The starting design was an 84-residue minibinder that lay with its second and third helices against a largely helical face of the target, a DUF2383 domain-containing protein from Roseovarius. All structures and binding effects here were estimated by modeling, and none was tested experimentally.

Target: MTLTTSAEYRDALAKLQVRIKDTLAGYDEILERAEPDVRPLMEKFSAAHTAHESDLAARLRKHGCVPDEDGSFFSTIQRLVFKTRAVFDDLDEDVLNSVIKGEERVLSLYDAAIAAARDEDEIALLSRQRGELHELVQTAHREFN

Starting design: SDDEEDLNLFLEVLAKYFPPEQVEAFREAMEDLGVTNPDIIYQVVKEMAEEAGIDEEDFEELMEEAAEVLPIVRRRRRRRRRRR

Predicted structure:
């Protein structure tokens, strides 16, 4: 057997890809109204997720899966949360806390996919993407002390 | 745990008007994004209902039931807490 991906791995990878699609929709709302002091960091998160999603979608196709193109209903609610917070205030501490908490959830989905992966190339890709995202989360923590 | 009970009551209201998968997505989003502010929760539900095209009678009933849960939660959180 030359193809060794498990159903558990494919499911974890698909969940990660869908959640990243959802997260990107949240950043669209945030960036609509972001203040200059937080905008560069939000743009870095959005750019990282865009690149990561592209690679994950390609891996899903390689495994015979169909990547999600639209996001889940979660993305609709996430968009509304950020839209509502932005209306009450410019980007503030509550919005940033939601960003960080949401990103930590994405990190946990990376961990689940890495734990289920058996292919060294898949592990390397996921670990690199996780590391890039983790560094952005650390940057967010430092900027807001 | 009082906040969890209030969320459960609120999810029961949503379940009368929204499909189970949407109610579950709402619960997951509130948890994953750390949303506890009842003003935000109320506005999110209002926009969900408007986007879903819920008829006028159901919309009014939904918002009435939601307001009954949210004012109780709102009263317990009137003081703004300073973030560390």
């Amino acid at each position: 057997m030359t193809l060794t991906t498990s159903a558990e791995y494919r499911d974890a990878l698909a969940k990660l890809q869908v959640r990243i699609k959802d997260t990107l929709a949240g950043y669209d709302e945030i960036l609509e109204r972001a203040e200059p002091d937080v905008r560069p960091l939000m743009e870095k998160f959005s750019a990282a997720h865009t690149a990561h999603e592209s690679d994950l979608a390609a891996r899903l196709r390689k495994h015979g899966c169909v990547p999600d193109e639209d996001g889940s209903f979660f993305s609709t609610i996430q968009r509304l949360v950020f839209k509502t917070r932005a209306v009450f205030d410019d980007l503030d501490e509550d919005v940033l806390n939601s960003v960080i908490k949401g990103e930590e959830r994405v990190l946990s989905l990376y961990d689940a996919a890495i734990a289920a992966a058996r292919d060294e190339d898949e592990i390397a890709l996921l670990s690199r993407q996780r590391g890039e995202l983790h560094e952005l989360v650390q940057t967010a923590h430092r900027e807001f002390n | 745990s009082d906040d969890e009970e209030d969320l459960n009551l609120f999810l029961e209201v949503l379940a009368k008007y929204f499909p189970p998968e949407q109610v579950e997505a709402f619960r997951e989003a509130m948890e994953d994004l750390g949303v506890t502010n009842p003003d935000i929760i109320y506005q999110v539900v209002k926009e969900m209902a408007e986007e879903a095209g819920i008829d006028e009678e159901d919309f009014e009933e939904l918002m009435e039931e939601a307001a009954e849960v949210l004012p109780i939660v709102r009263r317990r959180r009137r003081r703004r807490r300073r973030r560390r």

Binder helix 2 covered target F73, F74, I77 and V81, while its E28 and D32 paired with target arginines. Helix 3 rested on target L80, V81 and T84, with binder E47 and E51 reaching target K83 and R79. Each design was made from the best one so far, called the parent sequence.

The E51D variant's predicted affinity for the target was about maintained. Aspartate is a carbon shorter than glutamate, but it still made the salt bridge from helix 3 to target R79. Elsewhere, the backbone of binder L33 and G34 gained hydrogen bonds to target R85, and binder D32 came off target F74. The swap was not kept.

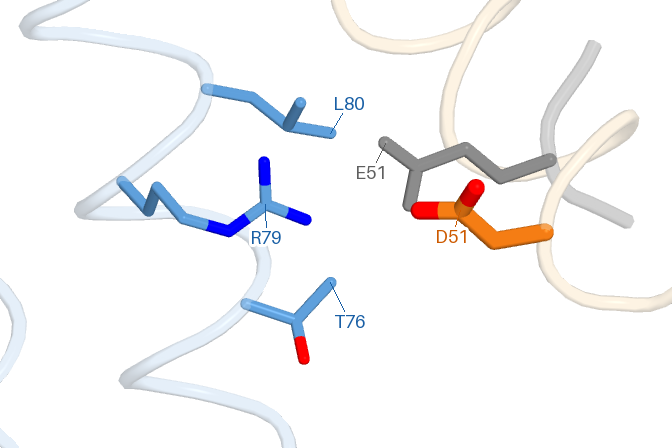
E51D near target T76, R79 and L80, with the old side chain in gray, the new one in orange and target residues in blue. Dashes in these pictures mark polar contacts in a single prediction; a bond that most other predictions lack is treated as absent in the text.

What A29V, L33I and E51W did together, basically, was reduce predicted binding. Binder A29 had sat against target F74 and I77, L33 against target Q78, V81 and F82, and E51 opposite target R79. The variant could not be placed reliably, so its contacts were unknown. Crowding under helix 2 or loss of the acid may have hurt, but no single swap could be blamed, and all were dropped.

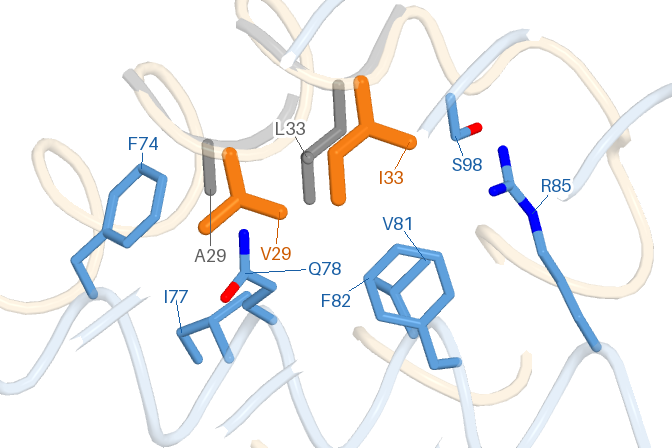
L33I and A29V with target F74, I77, Q78, V81 and F82.

The E47D variant was predicted to bind the target better. Like the glutamate, this helix 3 aspartate touched target L80 and formed a salt bridge with K83. Binder M48 now also reached target L80, and the backbone of binder G34 hydrogen-bonded to target R85. The shorter acid may have let the helix settle closer while keeping its charge partner. This design became the parent sequence.

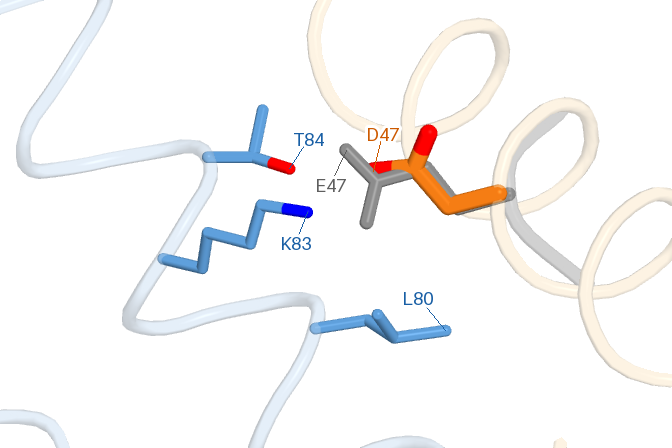
E47D beside target L80, K83 and T84.

Bottom line on A29G: greatly improved binding in the model. The alanine methyl on helix 2 had pressed against target F74 and I77, which glycine only grazed. Binder D32 left target F74 and gained a backbone-to-backbone hydrogen bond with target G102. Glycine usually costs a helix some stability, but removing the methyl plausibly allowed a closer fit over these bulky residues. A29G joined E47D in the parent sequence.

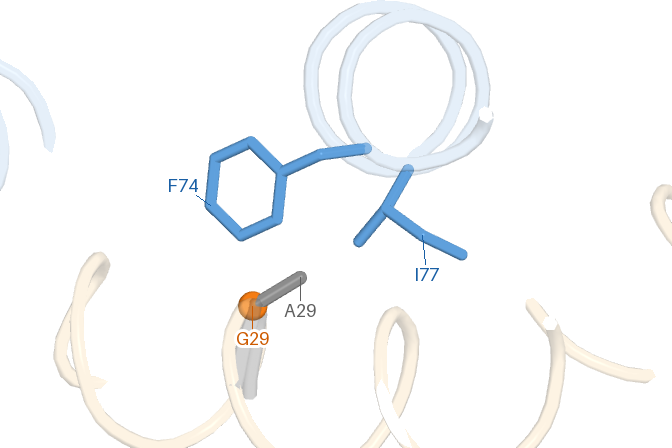
A29G opposite target F74 and I77.

With D32W, Q43I and D47V, computed affinity for the target decreased sharply. Binder D32 had formed salt bridges with target R19 and R105, Q43 had touched target T84, and D47 had paired with target K83. No dependable binding arrangement emerged. Putting hydrophobic side chains in place of acids that faced positive charges was a likely cause, though the swaps were not separated. None was retained.

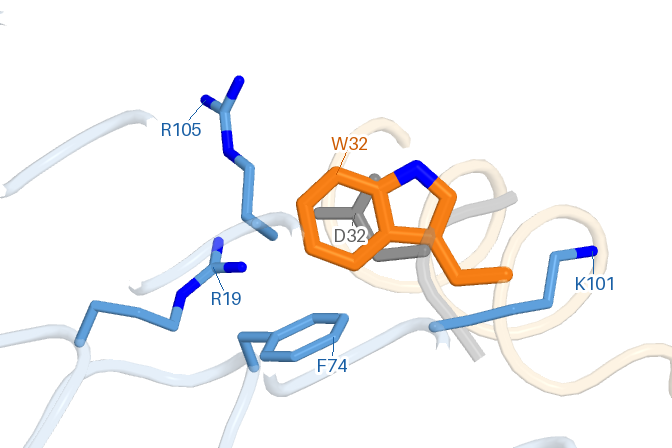
D32W among target R19, F74, K101 and R105.

What Q22H did, basically, was leave predicted binding as it was. Glutamine and histidine both leaned on target F73 from helix 2, so the ring seemed to add little. Binder L33 lost some packing against target S98, and the parent sequence stayed unchanged.

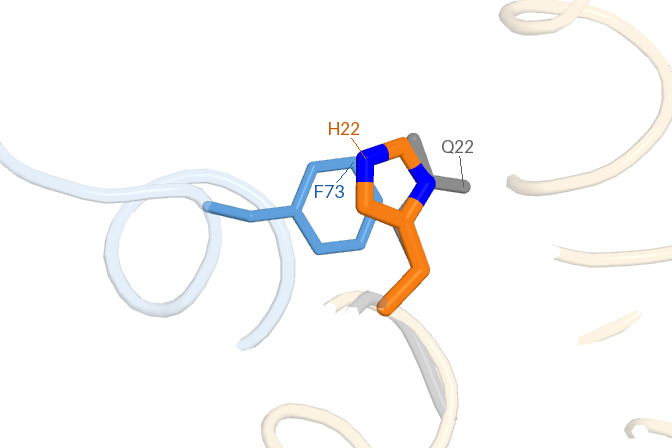
Q22H next to target F73.

The D47T variant was expected to bind the target far worse. Threonine kept the contact with target L80 but, being neutral, lost the salt bridge to K83. Both glutamate and aspartate had made that bridge, which suggested that charge mattered here. Threonine's branching may also have suited helix 3 poorly. D47 stayed.

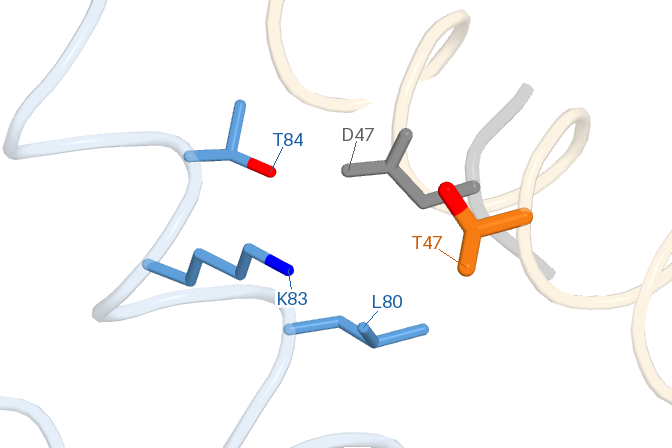
D47T with target L80, K83 and T84.

Bottom line on E51D, this time on top of E47D and A29G: poorer predicted binding. The aspartate no longer bridged to target R79 and merely brushed T76, while binder L33 lost packing against target S98. The same swap had been neutral in the starting design, so the intervening changes may have shifted helix 3 enough that it needed glutamate's reach. E51 was retained.

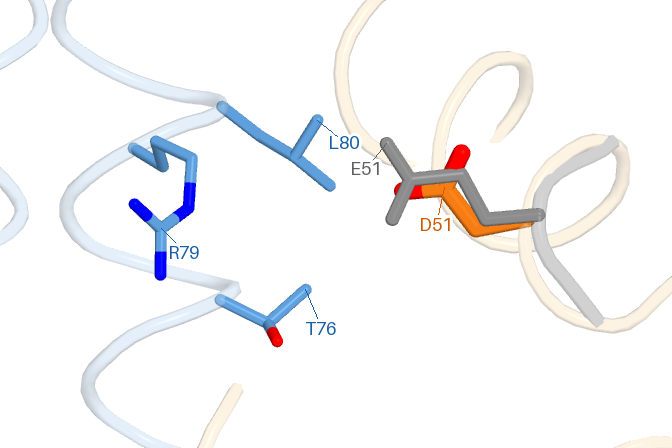
E51D alongside target T76, R79 and L80.

The modeled affinity of the variant combining E28D, L33E and M48S decreased steeply. Binder E28 had engaged target R19 and F74, L33 had nestled against target Q78, V81, F82 and S98, and M48 had covered target F73 and I77. The new complex was too uncertain to read. Stripping hydrophobic side chains from both helices could have been responsible, as could the shorter acid. The set was discarded.

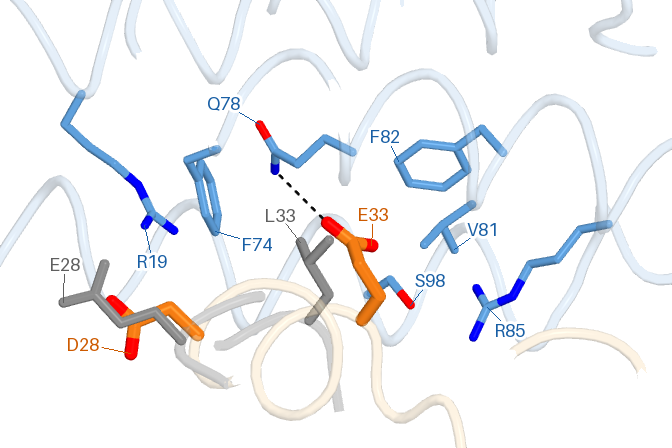
L33E and E28D with target R19, F74, Q78, V81, F82 and S98.

What F59K did, basically, was leave computed binding where it stood. This helix 4 position made no lasting contact with the target as either phenylalanine or lysine, which probably explained why so large a chemical change mattered so little. It was not carried forward.

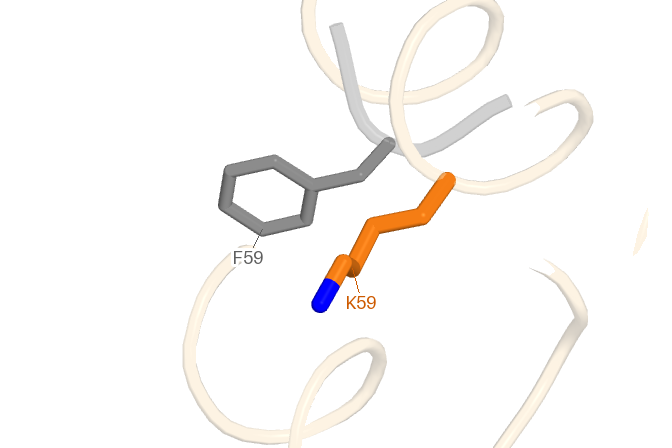
F59K, with no target residue close enough to be drawn.

The L33N variant was predicted to bind the target about as well. Leucine had fitted against target Q78, V81, F82 and S98. Asparagine kept the V81 contact, hydrogen-bonded to Q78 and S98, and reached target R85 through its backbone. This patch mixes polar and nonpolar groups, so hydrogen bonds apparently made up for lost packing. The parent sequence kept L33.

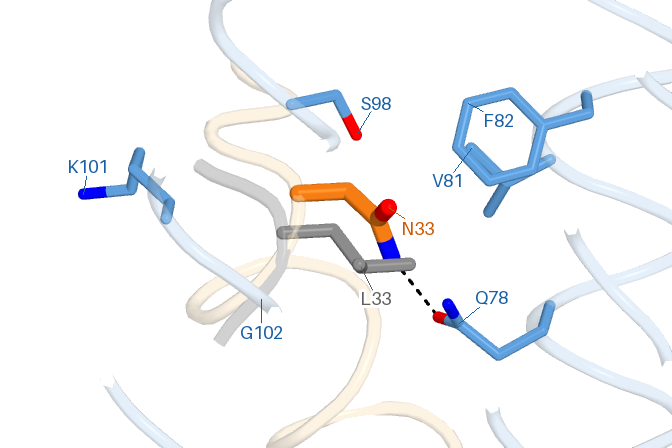
L33N among target Q78, V81, F82 and S98.

Bottom line on R81E: binding essentially unaffected in the model. Binder residue 81 lay in the arginine-rich tail and had no consistent target contact with either charge. Binder L33 lost packing against target S98 at no evident cost. The swap was left out.

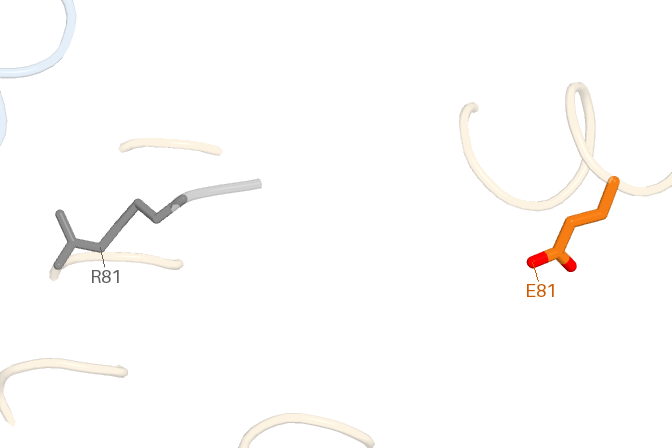
R81E, with the old binder laid onto the new pose and no target residue near enough to draw.

The E28L variant's expected affinity for the target was roughly maintained. Glutamate on helix 2 had bridged to target R19 and lain against F74, whereas leucine only skimmed F74. That salt bridge therefore looked dispensable, perhaps because binder D32 also paired with target R19. E28 remained in the parent sequence.

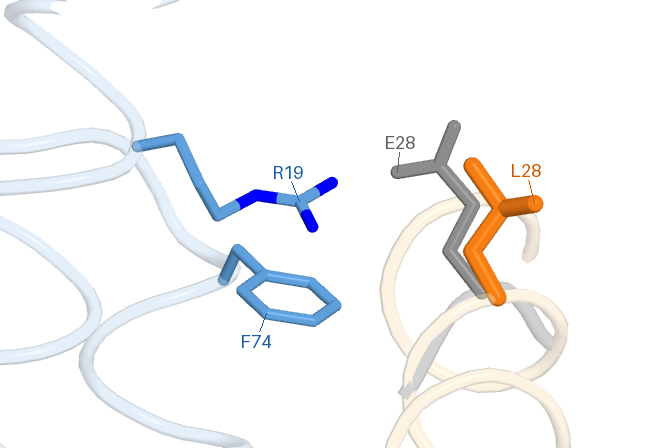
E28L near target R19 and F74.

What G29S did, basically, was reduce modeled binding. Serine restored direct packing against target F74 and I77, but binder A25 lost target F73, binder E28 came off F74, and binder M48 came off I77. Taken with the alanine result, this suggested that even a small side chain here propped the surfaces apart. Glycine stayed.

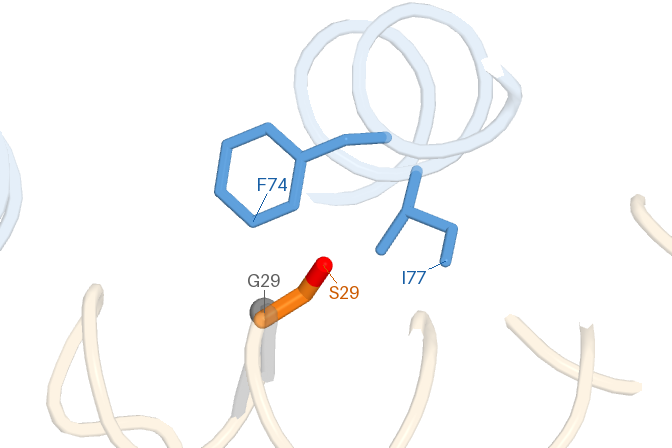
G29S facing target F74 and I77.

The variant with Q22H, F26W and I41Q was predicted to bind the target better. On helix 2, H22 still touched target F73 and W26 still touched target I77, while position 41 on helix 3 had no regular target contact before or after. Binder L33 lost packing against target F82 and S98, so the contacts did not explain the gain. Q22H alone had been neutral, pointing to the other swaps or to the combination. All three entered the parent sequence.

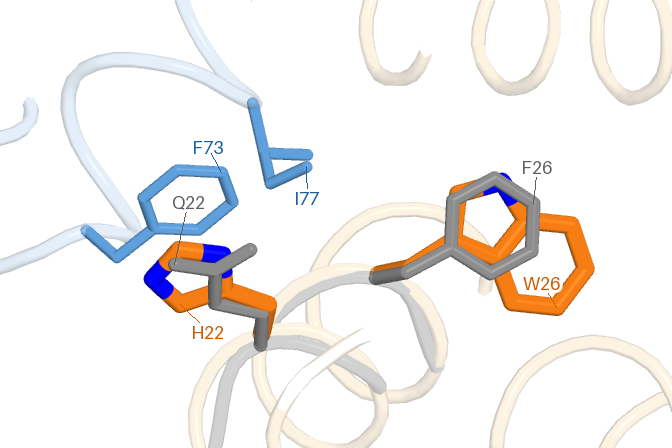
Q22H and F26W beside target F73 and I77.

Bottom line on H22E, A25E and D32E: much poorer predicted binding. Binder E22 stayed on target F73, and E25 kept alanine's contacts with target F73 and F74, adding a hydrogen bond to the F74 backbone. Binder E32, however, lost the aspartate's salt bridges to target R19 and R105, although binder E28 picked up R105. The longer acid may have fitted badly, or the new charges may have been costly beside aromatic rings. These swaps were dropped.

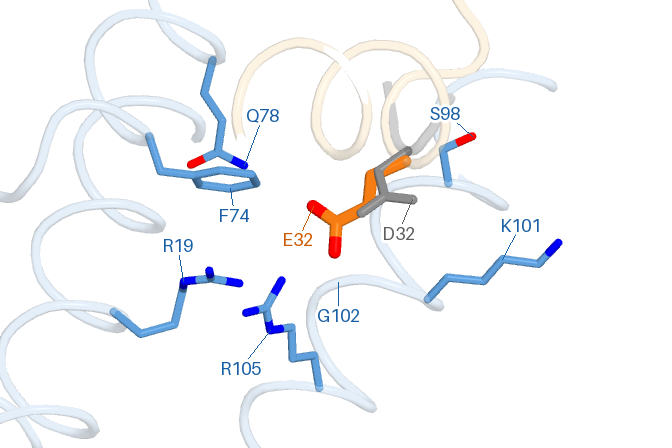
D32E with target R19, F74, K101, G102 and R105, the old binder laid onto the new pose.

The best design overall carried Q22H, F26W, A29G, I41Q and E47D. It had a confidently modeled interface and was predicted to bind far better than the start.

Final design: SDDEEDLNLFLEVLAKYFPPEHVEAWREGMEDLGVTNPDIQYQVVKDMAEEAGIDEEDFEELMEEAAEVLPIVRRRRRRRRRRR

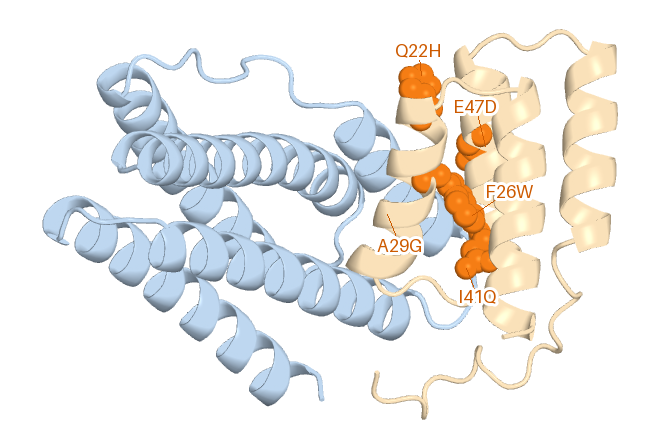
The whole final complex, with the target in pale blue, the binder in pale orange and the side chains that differ from the start as orange spheres.

The predictions favored a close-fitting hydrophobic center edged with acids. Binder H22, A25, W26 and M48 covered the target's F73, F74 and I77 patch, while binder V35, I40 and V44 covered the stretch from target L80 to F88. Binder position 29 did best as glycine, ahead of both alanine and serine. Position 33 accepted either leucine's packing or asparagine's hydrogen bonds, and positions 28, 59 and 81 tolerated the single swaps tried.

Among the binder's acids, the models favored aspartate at 32 facing target R19 and R105, glutamate at 51 reaching target R79, and aspartate at 47. The case for D32 rested only on combined swaps, and D47's bridge to target K83 was absent from the final model, so its benefit may have involved fit as well as charge. The predictions argued against adding a side chain at 29, neutralizing 47 or shortening 51 in the improved binder and, less certainly, against replacing D32 or putting charged or small polar residues over the hydrophobic center.